The starting design is a 117-residue nanobody (VHH) that sits against a mostly helical surface of its target, a co-chaperone DjlA N-terminal domain-containing protein from Cytophagales. All structures and outcomes here come from prediction rather than measurement.

Target sequence: MNTNEEVNTLDQSTAEPADLYMGLGSVAYALAKVDGRIQLAEMQTVKELLASVPHGDLALYAFFLRENCGETVEEAYAFGMRRFSNNRKGLTEPLKKQFINILIQIAQAHDDTSRKEQELIKRFRRDLRRL

Starting design: DVQLVESGGGVVQPGGSLRLSCVASGYEGMGVKFGWYRQAPGKEREKVAHIDHLFPPTYADSAKGRFTISRDESKNTVYLQMNSLRPEDTAAYYCRALDTETFEQYWGQGTLVTVSS

A model of the two together, with the target as the first chain:
Amino acid sequence: MNTNEEVNTLDQSTAEPADLYMGLGSVAYALAKVDGRIQLAEMQTVKELLASVPHGDLALYAFFLRENCGETVEEAYAFGMRRFSNNRKGLTEPLKKQFINILIQIAQAHDDTSRKEQELIKRFRRDLRRL
Amino acid sequence: DVQLVESGGGVVQPGGSLRLSCVASGYEGMGVKFGWYRQAPGKEREKVAHIDHLFPPTYADSAKGRFTISRDESKNTVYLQMNSLRPEDTAAYYCRALDTETFEQYWGQGTLVTVSS
């Protein structure tokens, strides 16, 4: 039986470490939590966006694990940046832009992106550039 | 400077359709996220739809299944196709561009949509 999905899965597993998407989930948690509580619209946007990426199950797992464990914004951010730092070769420039855009979409779930959210995304952009 | 000009608003019967257009200029070389918003009399402005080059469009619950946001880059135009219109869709509709580096927002002047029998 010939399936295009099996071929695509093999290409994907040799191209990108799943760890990058665990990092994405952790940084998305840091962003969603930075104002103290996660708004309902942000939670729905997180679920939709992270489910659509490669390894979306791992990204969502990482996100909700931090929520269940009550991690601080800084702990979640640091975990995410460690995943990226350890996987620099897989973290291409297009992928960095995609991750930044995911965070922007989460922050834009309502019209009001807070100053703390803006500052976190600007920090993330700078930190990714330094990798 | 980013400039946004909306058109396509008007008066339509319930169940009808309208297509809004937003002609955008002045954003060359910028990372920009477009969206449509609306404001009914006496209410706060609310998201209707966002469009991102890299991801599927997103919609407010009130718009899902009835409205479609799209973009024609060759015409620098963002569209909102509105089907199955209802009286509660009556509002001024605004195009918005968000500079993804600075978070500066740019708004059009709005186009009025009235849904009445």
């Amino acid at each position: 039986m010939n399936t295009n999905e099996e071929v695509n899965t093999l290409d994907q597993s040799t191209a990108e470490p799943a760890d990058l998407y665990m990092g994405l989930g952790s940084v998305a948690y840091a962003l969603a939590k930075v104002d103290g509580r996660i708004q309902l619209a942000e939670m729905q946007t997180v679920k939709e966006l992270l489910a659509s990426v490669p390894h979306g199950d791992l990204a969502l797992y990482a996100f909700f694990l931090r929520e269940n464990c009550g991690e601080t914004v800084e702990e979640a951010y640091a975990f995410g940046m460690r995943r990226f730092s350890n996987n620099r070769k897989g973290l291409t420039e297009p992928l960095k832009k995609q991750f930044i855009n995911i965070l922007i979409q989460i922050a834009q779930a309502h019209d009001d992106t807070s100053r703390k959210e803006q500052e976190l995304i600007k920090r993330f952009r700078r930190d990714l550039r330094r990798l | 400077d980013v400039q946004l000009v909306e058109s396509g608003g008007g008066v339509v019967q319930p169940g009808g359709s309208l297509r809004l257009s937003c002609v955008a200029s002045g954003y060359e070389g910028m990372g920009v996220k477009f969206g449509w918003y609306r404001q009914a009399p006496g209410k706060e402005r609310e998201k209707v739809a966002h469009i991102d080059h890299l991801f599927p469009p997103t919609y407010a619950d009130s718009a899902k299944g009835r409205f479609t946001i799209s973009r024609d880059e060759s015409k620098n135009t963002v569209y909102l196709q509105m089907n199955s219109l209802r009286p509660e869709d009556t509002a001024a509709y605004y195009c918005r561009a968000l500079d993804t580096e600075t978070f500066e927002q740019y708004w059009g002047q709005g186009t009025l949509v009235t849904v009445s029998s």

Residues are numbered sequentially along each chain, not by an antibody scheme. The binder's K33 (CDR1), H50 (CDR2), R96 and L98 (CDR3) gather around target Q108. In CDR2, L54 rests on target N101, and F55 covers target N101, I102 and Q105. In CDR3, T100 and E101 meet target R125, while F103 lies against target I104, T113, Q118, I121 and K122.

## Variant 1: D52I

Q: What happens to binding in the D52I variant?

A: It is predicted to go down. In CDR2, D52 only grazes target Q105. Isoleucine replaces its charge with a branched hydrocarbon, but the resulting complex cannot be modelled with confidence, so no contacts explain the loss. The starting design stays.

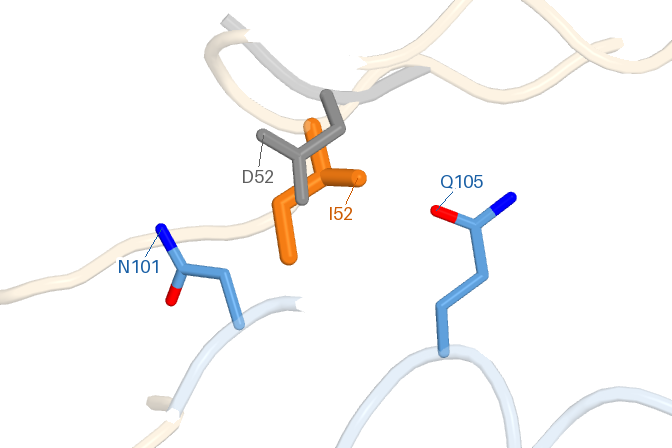
D52I near target N101 and Q105, with the old side chain gray, the new one orange and target residues blue. These views use one predicted model apiece and draw its polar contacts as dashes; a bond that most other predictions lack is treated as absent in the text.

## Variant 2: L98F

Q: Does L98F improve binding to the target?

A: No, it makes predicted binding worse. L98 in CDR3 leans on target Q108. A rigid aromatic ring may be too bulky there, though the variant has no reliable pose to check this against. Leucine is retained.

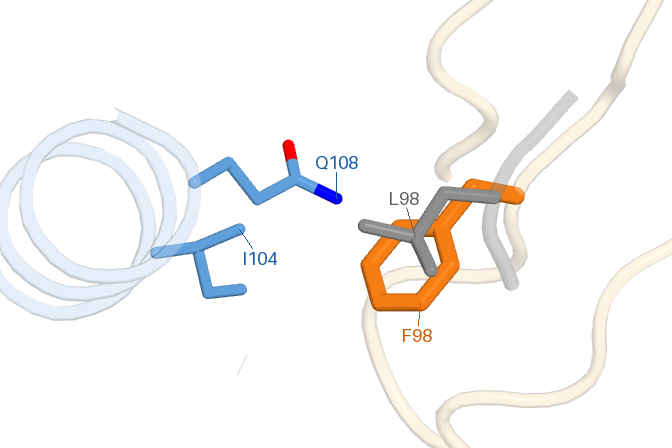
L98F beside target I104 and Q108.

## Variant 3: H50Y

Q: What does H50Y do to the binder's affinity for the target?

A: It lowers the computed affinity. H50 in CDR2 also touches target Q108, and the longer tyrosine could crowd this shared site. That remains a guess, because the variant's placement is uncertain. The starting design is still the best design so far.

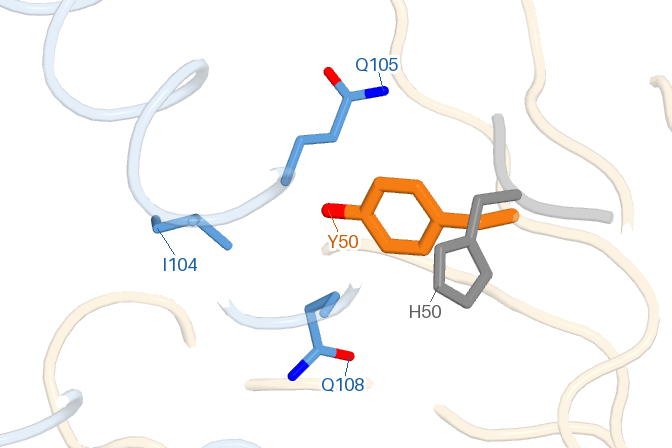
H50Y with target I104, Q105 and Q108.

## Variant 4: F55V

Q: Suppose F55V is introduced into the binder. What happens to its binding?

A: It is predicted to improve greatly. Valine keeps this CDR2 position's contacts with target N101 and I102 and trades target Q105 for L49. Binder L54 now reaches target K97 and forms a backbone hydrogen bond to Q98, while binder K33 meets target I104.

A compact nonpolar side chain suits the target's L49 and I102, and removing the ring plausibly lets the loop settle closer. F55V is carried forward.

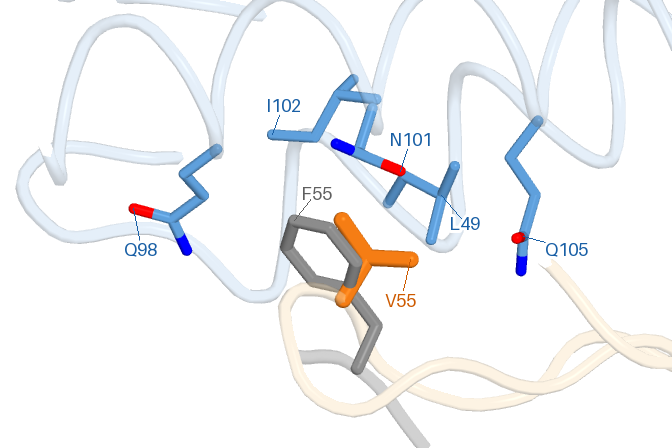
F55V among target L49, Q98, N101, I102 and Q105.

## Variant 5: K33M

Q: Would you keep the K33M variant or drop it?

A: Keep it; modelled binding improves by a wide margin. In the best design so far, K33 of CDR1 lies against target I104 and Q105 and hydrogen-bonds to the latter. Methionine touches both without that bond. Hydrogen bonds appear from binder D52 to target Q105 and from the binder's own Q105 to target D112, while the backbone of binder P56 loses its bond to target Q105.

Burying a charge is costly, so a neutral chain of similar length probably sits more comfortably beside the target's nonpolar I104. K33M joins F55V.

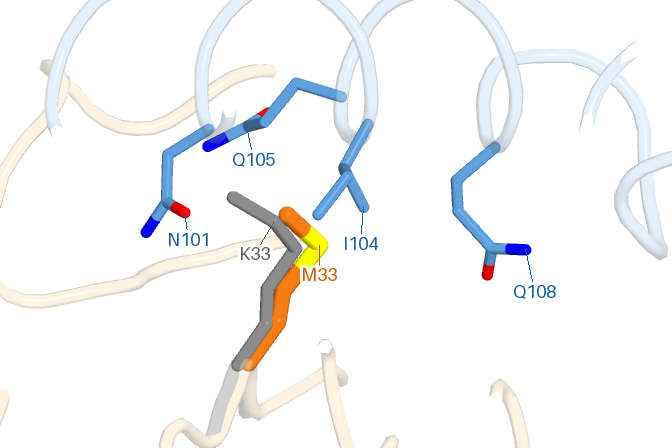
K33M facing target N101, I104, Q105 and Q108.

## Variant 6: G31E

Q: What happens to binding in the G31E variant?

A: It is expected to stay put. G31 in CDR1 has no lasting contact with the target, and glutamate only brushes target K97. Opposite charges attract, but such a loose pairing probably offers little over contact with water. The substitution is not adopted.

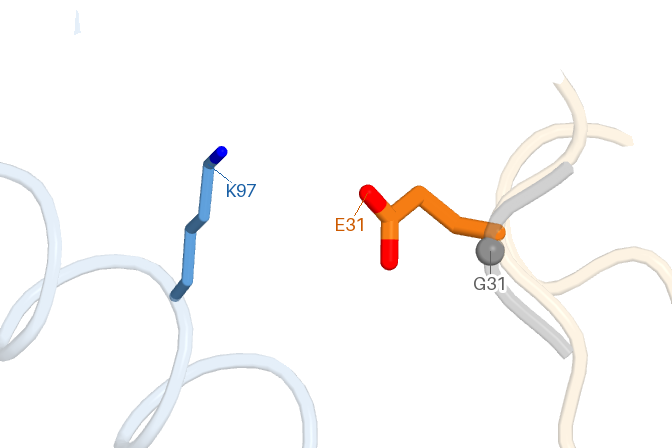
G31E near target K97.

## Variant 7: M33T

Q: Does M33T improve binding to the target?

A: No, the prediction is roughly neutral. Threonine exchanges methionine's packing against target I104 and Q105 for a hydrogen bond to Q105. That same target residue gains a hydrogen bond from binder H50 and loses those from binder D52 and T58. The changes appear to balance, and the result fits the idea that shedding lysine's charge is what matters here. M33 stays.

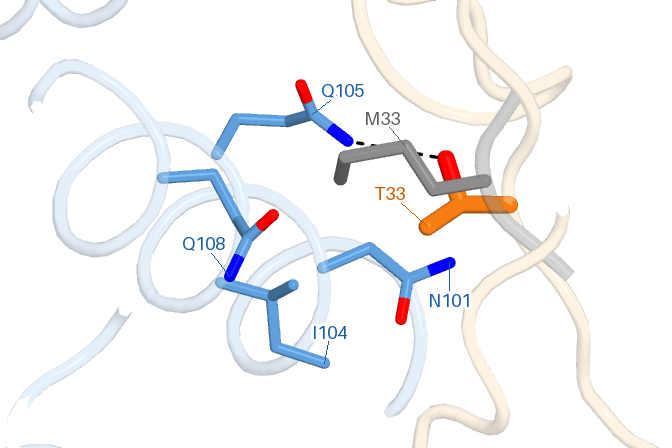
M33T with target N101, I104, Q105 and Q108.

## Variant 8: H50Y

Q: With F55V and K33M in place, what does H50Y do to affinity?

A: It lowers predicted affinity again. Where histidine touches only target Q108, tyrosine also reaches target Q105 and hydrogen-bonds to the backbone of Q108. However, binder L54 loses contact with target N101, which suggests that accommodating the larger ring shifts CDR2. Extra contacts at one position need not help the whole interface, and H50 remains.

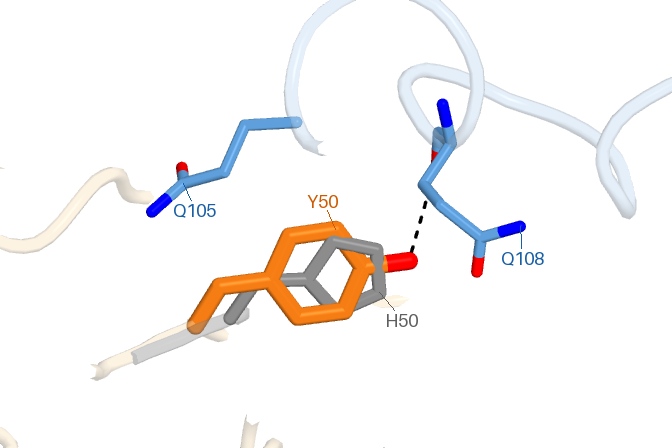
H50Y beside target Q105 and Q108.

## Variant 9: F103L

Q: Suppose the binder carries F103L. What happens to its binding?

A: It is predicted to weaken sharply. The ring of F103 in CDR3 spans target I104, T113, Q118, I121 and K122, whereas leucine reaches only I104 and Q118. Binder L54 also leaves target N101, and binder Q105 loses its hydrogen bond to target D112. New salt bridges from binder E101 to target R125 and R129 do not compensate.

Leucine is nonpolar too, so this patch seems to need the breadth of the ring. F103 is retained.

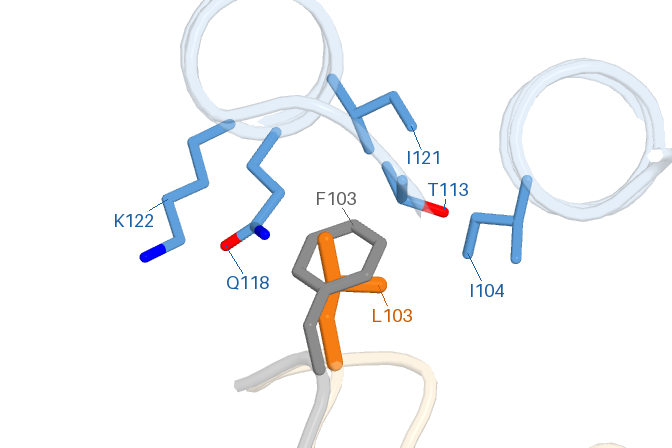
F103L among target I104, T113, Q118, I121 and K122.

## Variant 10: V32L

Q: Would you keep the V32L variant or drop it?

A: Either way, computed binding hardly shifts. Neither valine nor leucine at this CDR1 position makes a steady contact with the target, so the added carbon presumably has nothing to act on. The best design so far keeps V32.

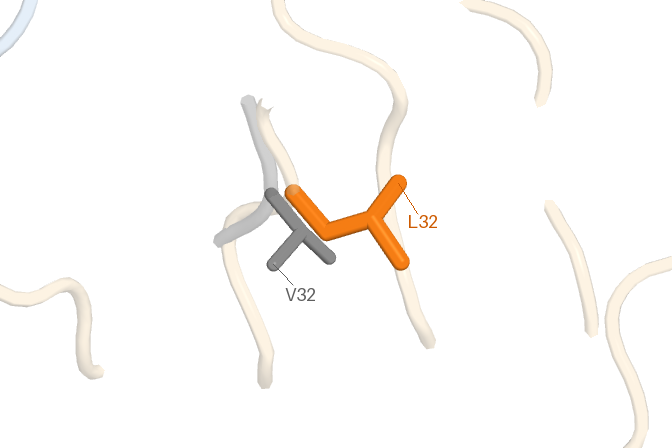
V32L, with no target residue close enough to be drawn.

## Variant 11: L54G

Q: What happens to binding in the L54G variant?

A: It is predicted to stay about level. L54 in CDR2 lies along target K97, Q98 and N101. Glycine gives up that packing but preserves the backbone hydrogen bond to target Q98, and the backbone of binder H53 gains one to target N101. Either the leucine side chain contributes little or the new bond offsets its removal. L54 stays.

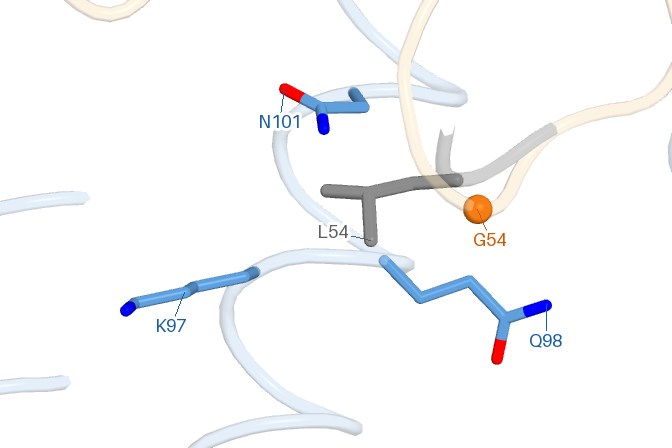
L54G beside target K97, Q98 and N101.

## Variant 12: L54F

Q: Does L54F improve binding to the target?

A: No, it is roughly neutral in the model. Phenylalanine touches target K97, Q98 and N101 just as leucine does, and the backbone bond to Q98 persists. The site appears to have room for a ring without rewarding it, so leucine is kept.

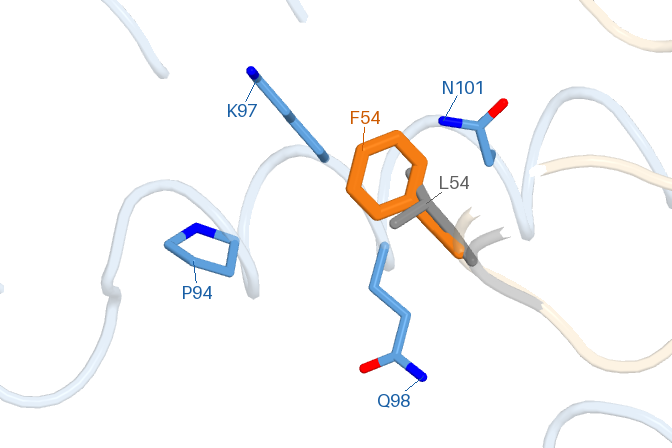
L54F with target P94, K97, Q98 and N101.

## Variant 13: M33L

Q: What does M33L do to the binder's affinity for the target?

A: Nothing meaningful; predicted affinity holds steady. Leucine keeps contact with target Q105 and swaps target I104 for Q108, while binder D52 loses its hydrogen bond to target Q105. With methionine, threonine and leucine faring alike, being uncharged seems more important at this CDR1 position than exact shape. M33 remains.

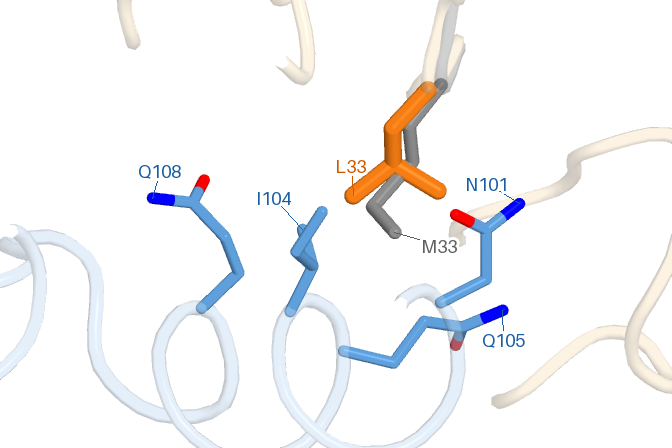
M33L facing target N101, I104, Q105 and Q108.

## Variant 14: L54Q

Q: Suppose L54Q is introduced. What happens to binding?

A: It is expected to weaken. Glutamine retains leucine's contacts with target K97, Q98 and N101, including the backbone bond, so the contacts do not explain the drop. Since glycine and phenylalanine are both tolerated, size is an unlikely cause. One possibility is that the polar amide sheds water without finding a hydrogen-bond partner. The substitution is dropped.

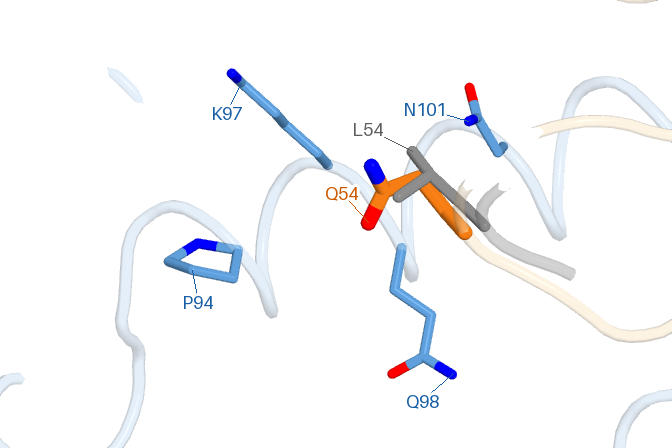
L54Q near target P94, K97, Q98 and N101.

## Variant 15: D52I

Q: With F55V and K33M in place, would you keep the D52I variant or drop it?

A: Keep it; predicted binding improves. Here D52 touches target N101 and hydrogen-bonds to target Q105, whereas isoleucine nestles against target N101, I104 and Q105. The backbones of binder H53 and P56 gain hydrogen bonds to target N101 and Q105, respectively. Binder L54 loses contact with target N101, as does binder F103 with target I104.

The same substitution fares worse in the starting design. The changes at binder positions 33 and 55 may create a setting that suits a nonpolar side chain, though no variant separates their roles. D52I is carried forward.

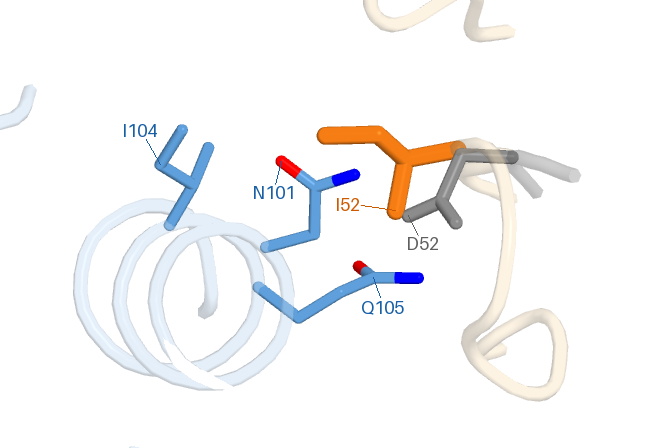
D52I with target N101, I104 and Q105.

## The resulting design

The best design overall combines K33M, D52I and F55V. It is predicted to bind far better than the starting design, and its interface is modelled with confidence.

Final sequence: DVQLVESGGGVVQPGGSLRLSCVASGYEGMGVMFGWYRQAPGKEREKVAHIIHLVPPTYADSAKGRFTISRDESKNTVYLQMNSLRPEDTAAYYCRALDTETFEQYWGQGTLVTVSS

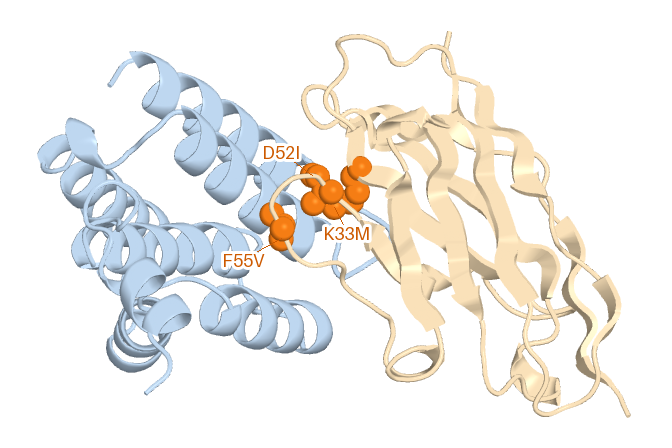
The whole final complex, with the target pale blue, the binder pale orange and the side chains from K33M, D52I and F55V as orange spheres.

## What this target wants

The predictions favor uncharged side chains facing the target helix from N101 to Q108. At binder position 55, they prefer compact valine to phenylalanine beside target L49 and I102. At position 33, they favor methionine over lysine, with threonine and leucine doing about as well as methionine. Isoleucine is preferred at position 52 once M33 and V55 are present, so a substitution needs to be judged alongside its neighbors.

In CDR3, they favor the aromatic ring of F103, which in the final design covers target T113, Q118, I121 and K122. Around target Q108, they favor keeping binder H50 and L98, although the latter is tested only in the starting design. Binder positions 31 and 32 are indifferent to the substitutions tried, and position 54 accepts glycine, leucine or phenylalanine.

For predicted binding, the things to avoid are larger rings at binder positions 50 and 98, phenylalanine at 55, lysine at 33, glutamine at 54, and trading the ring at 103 for leucine.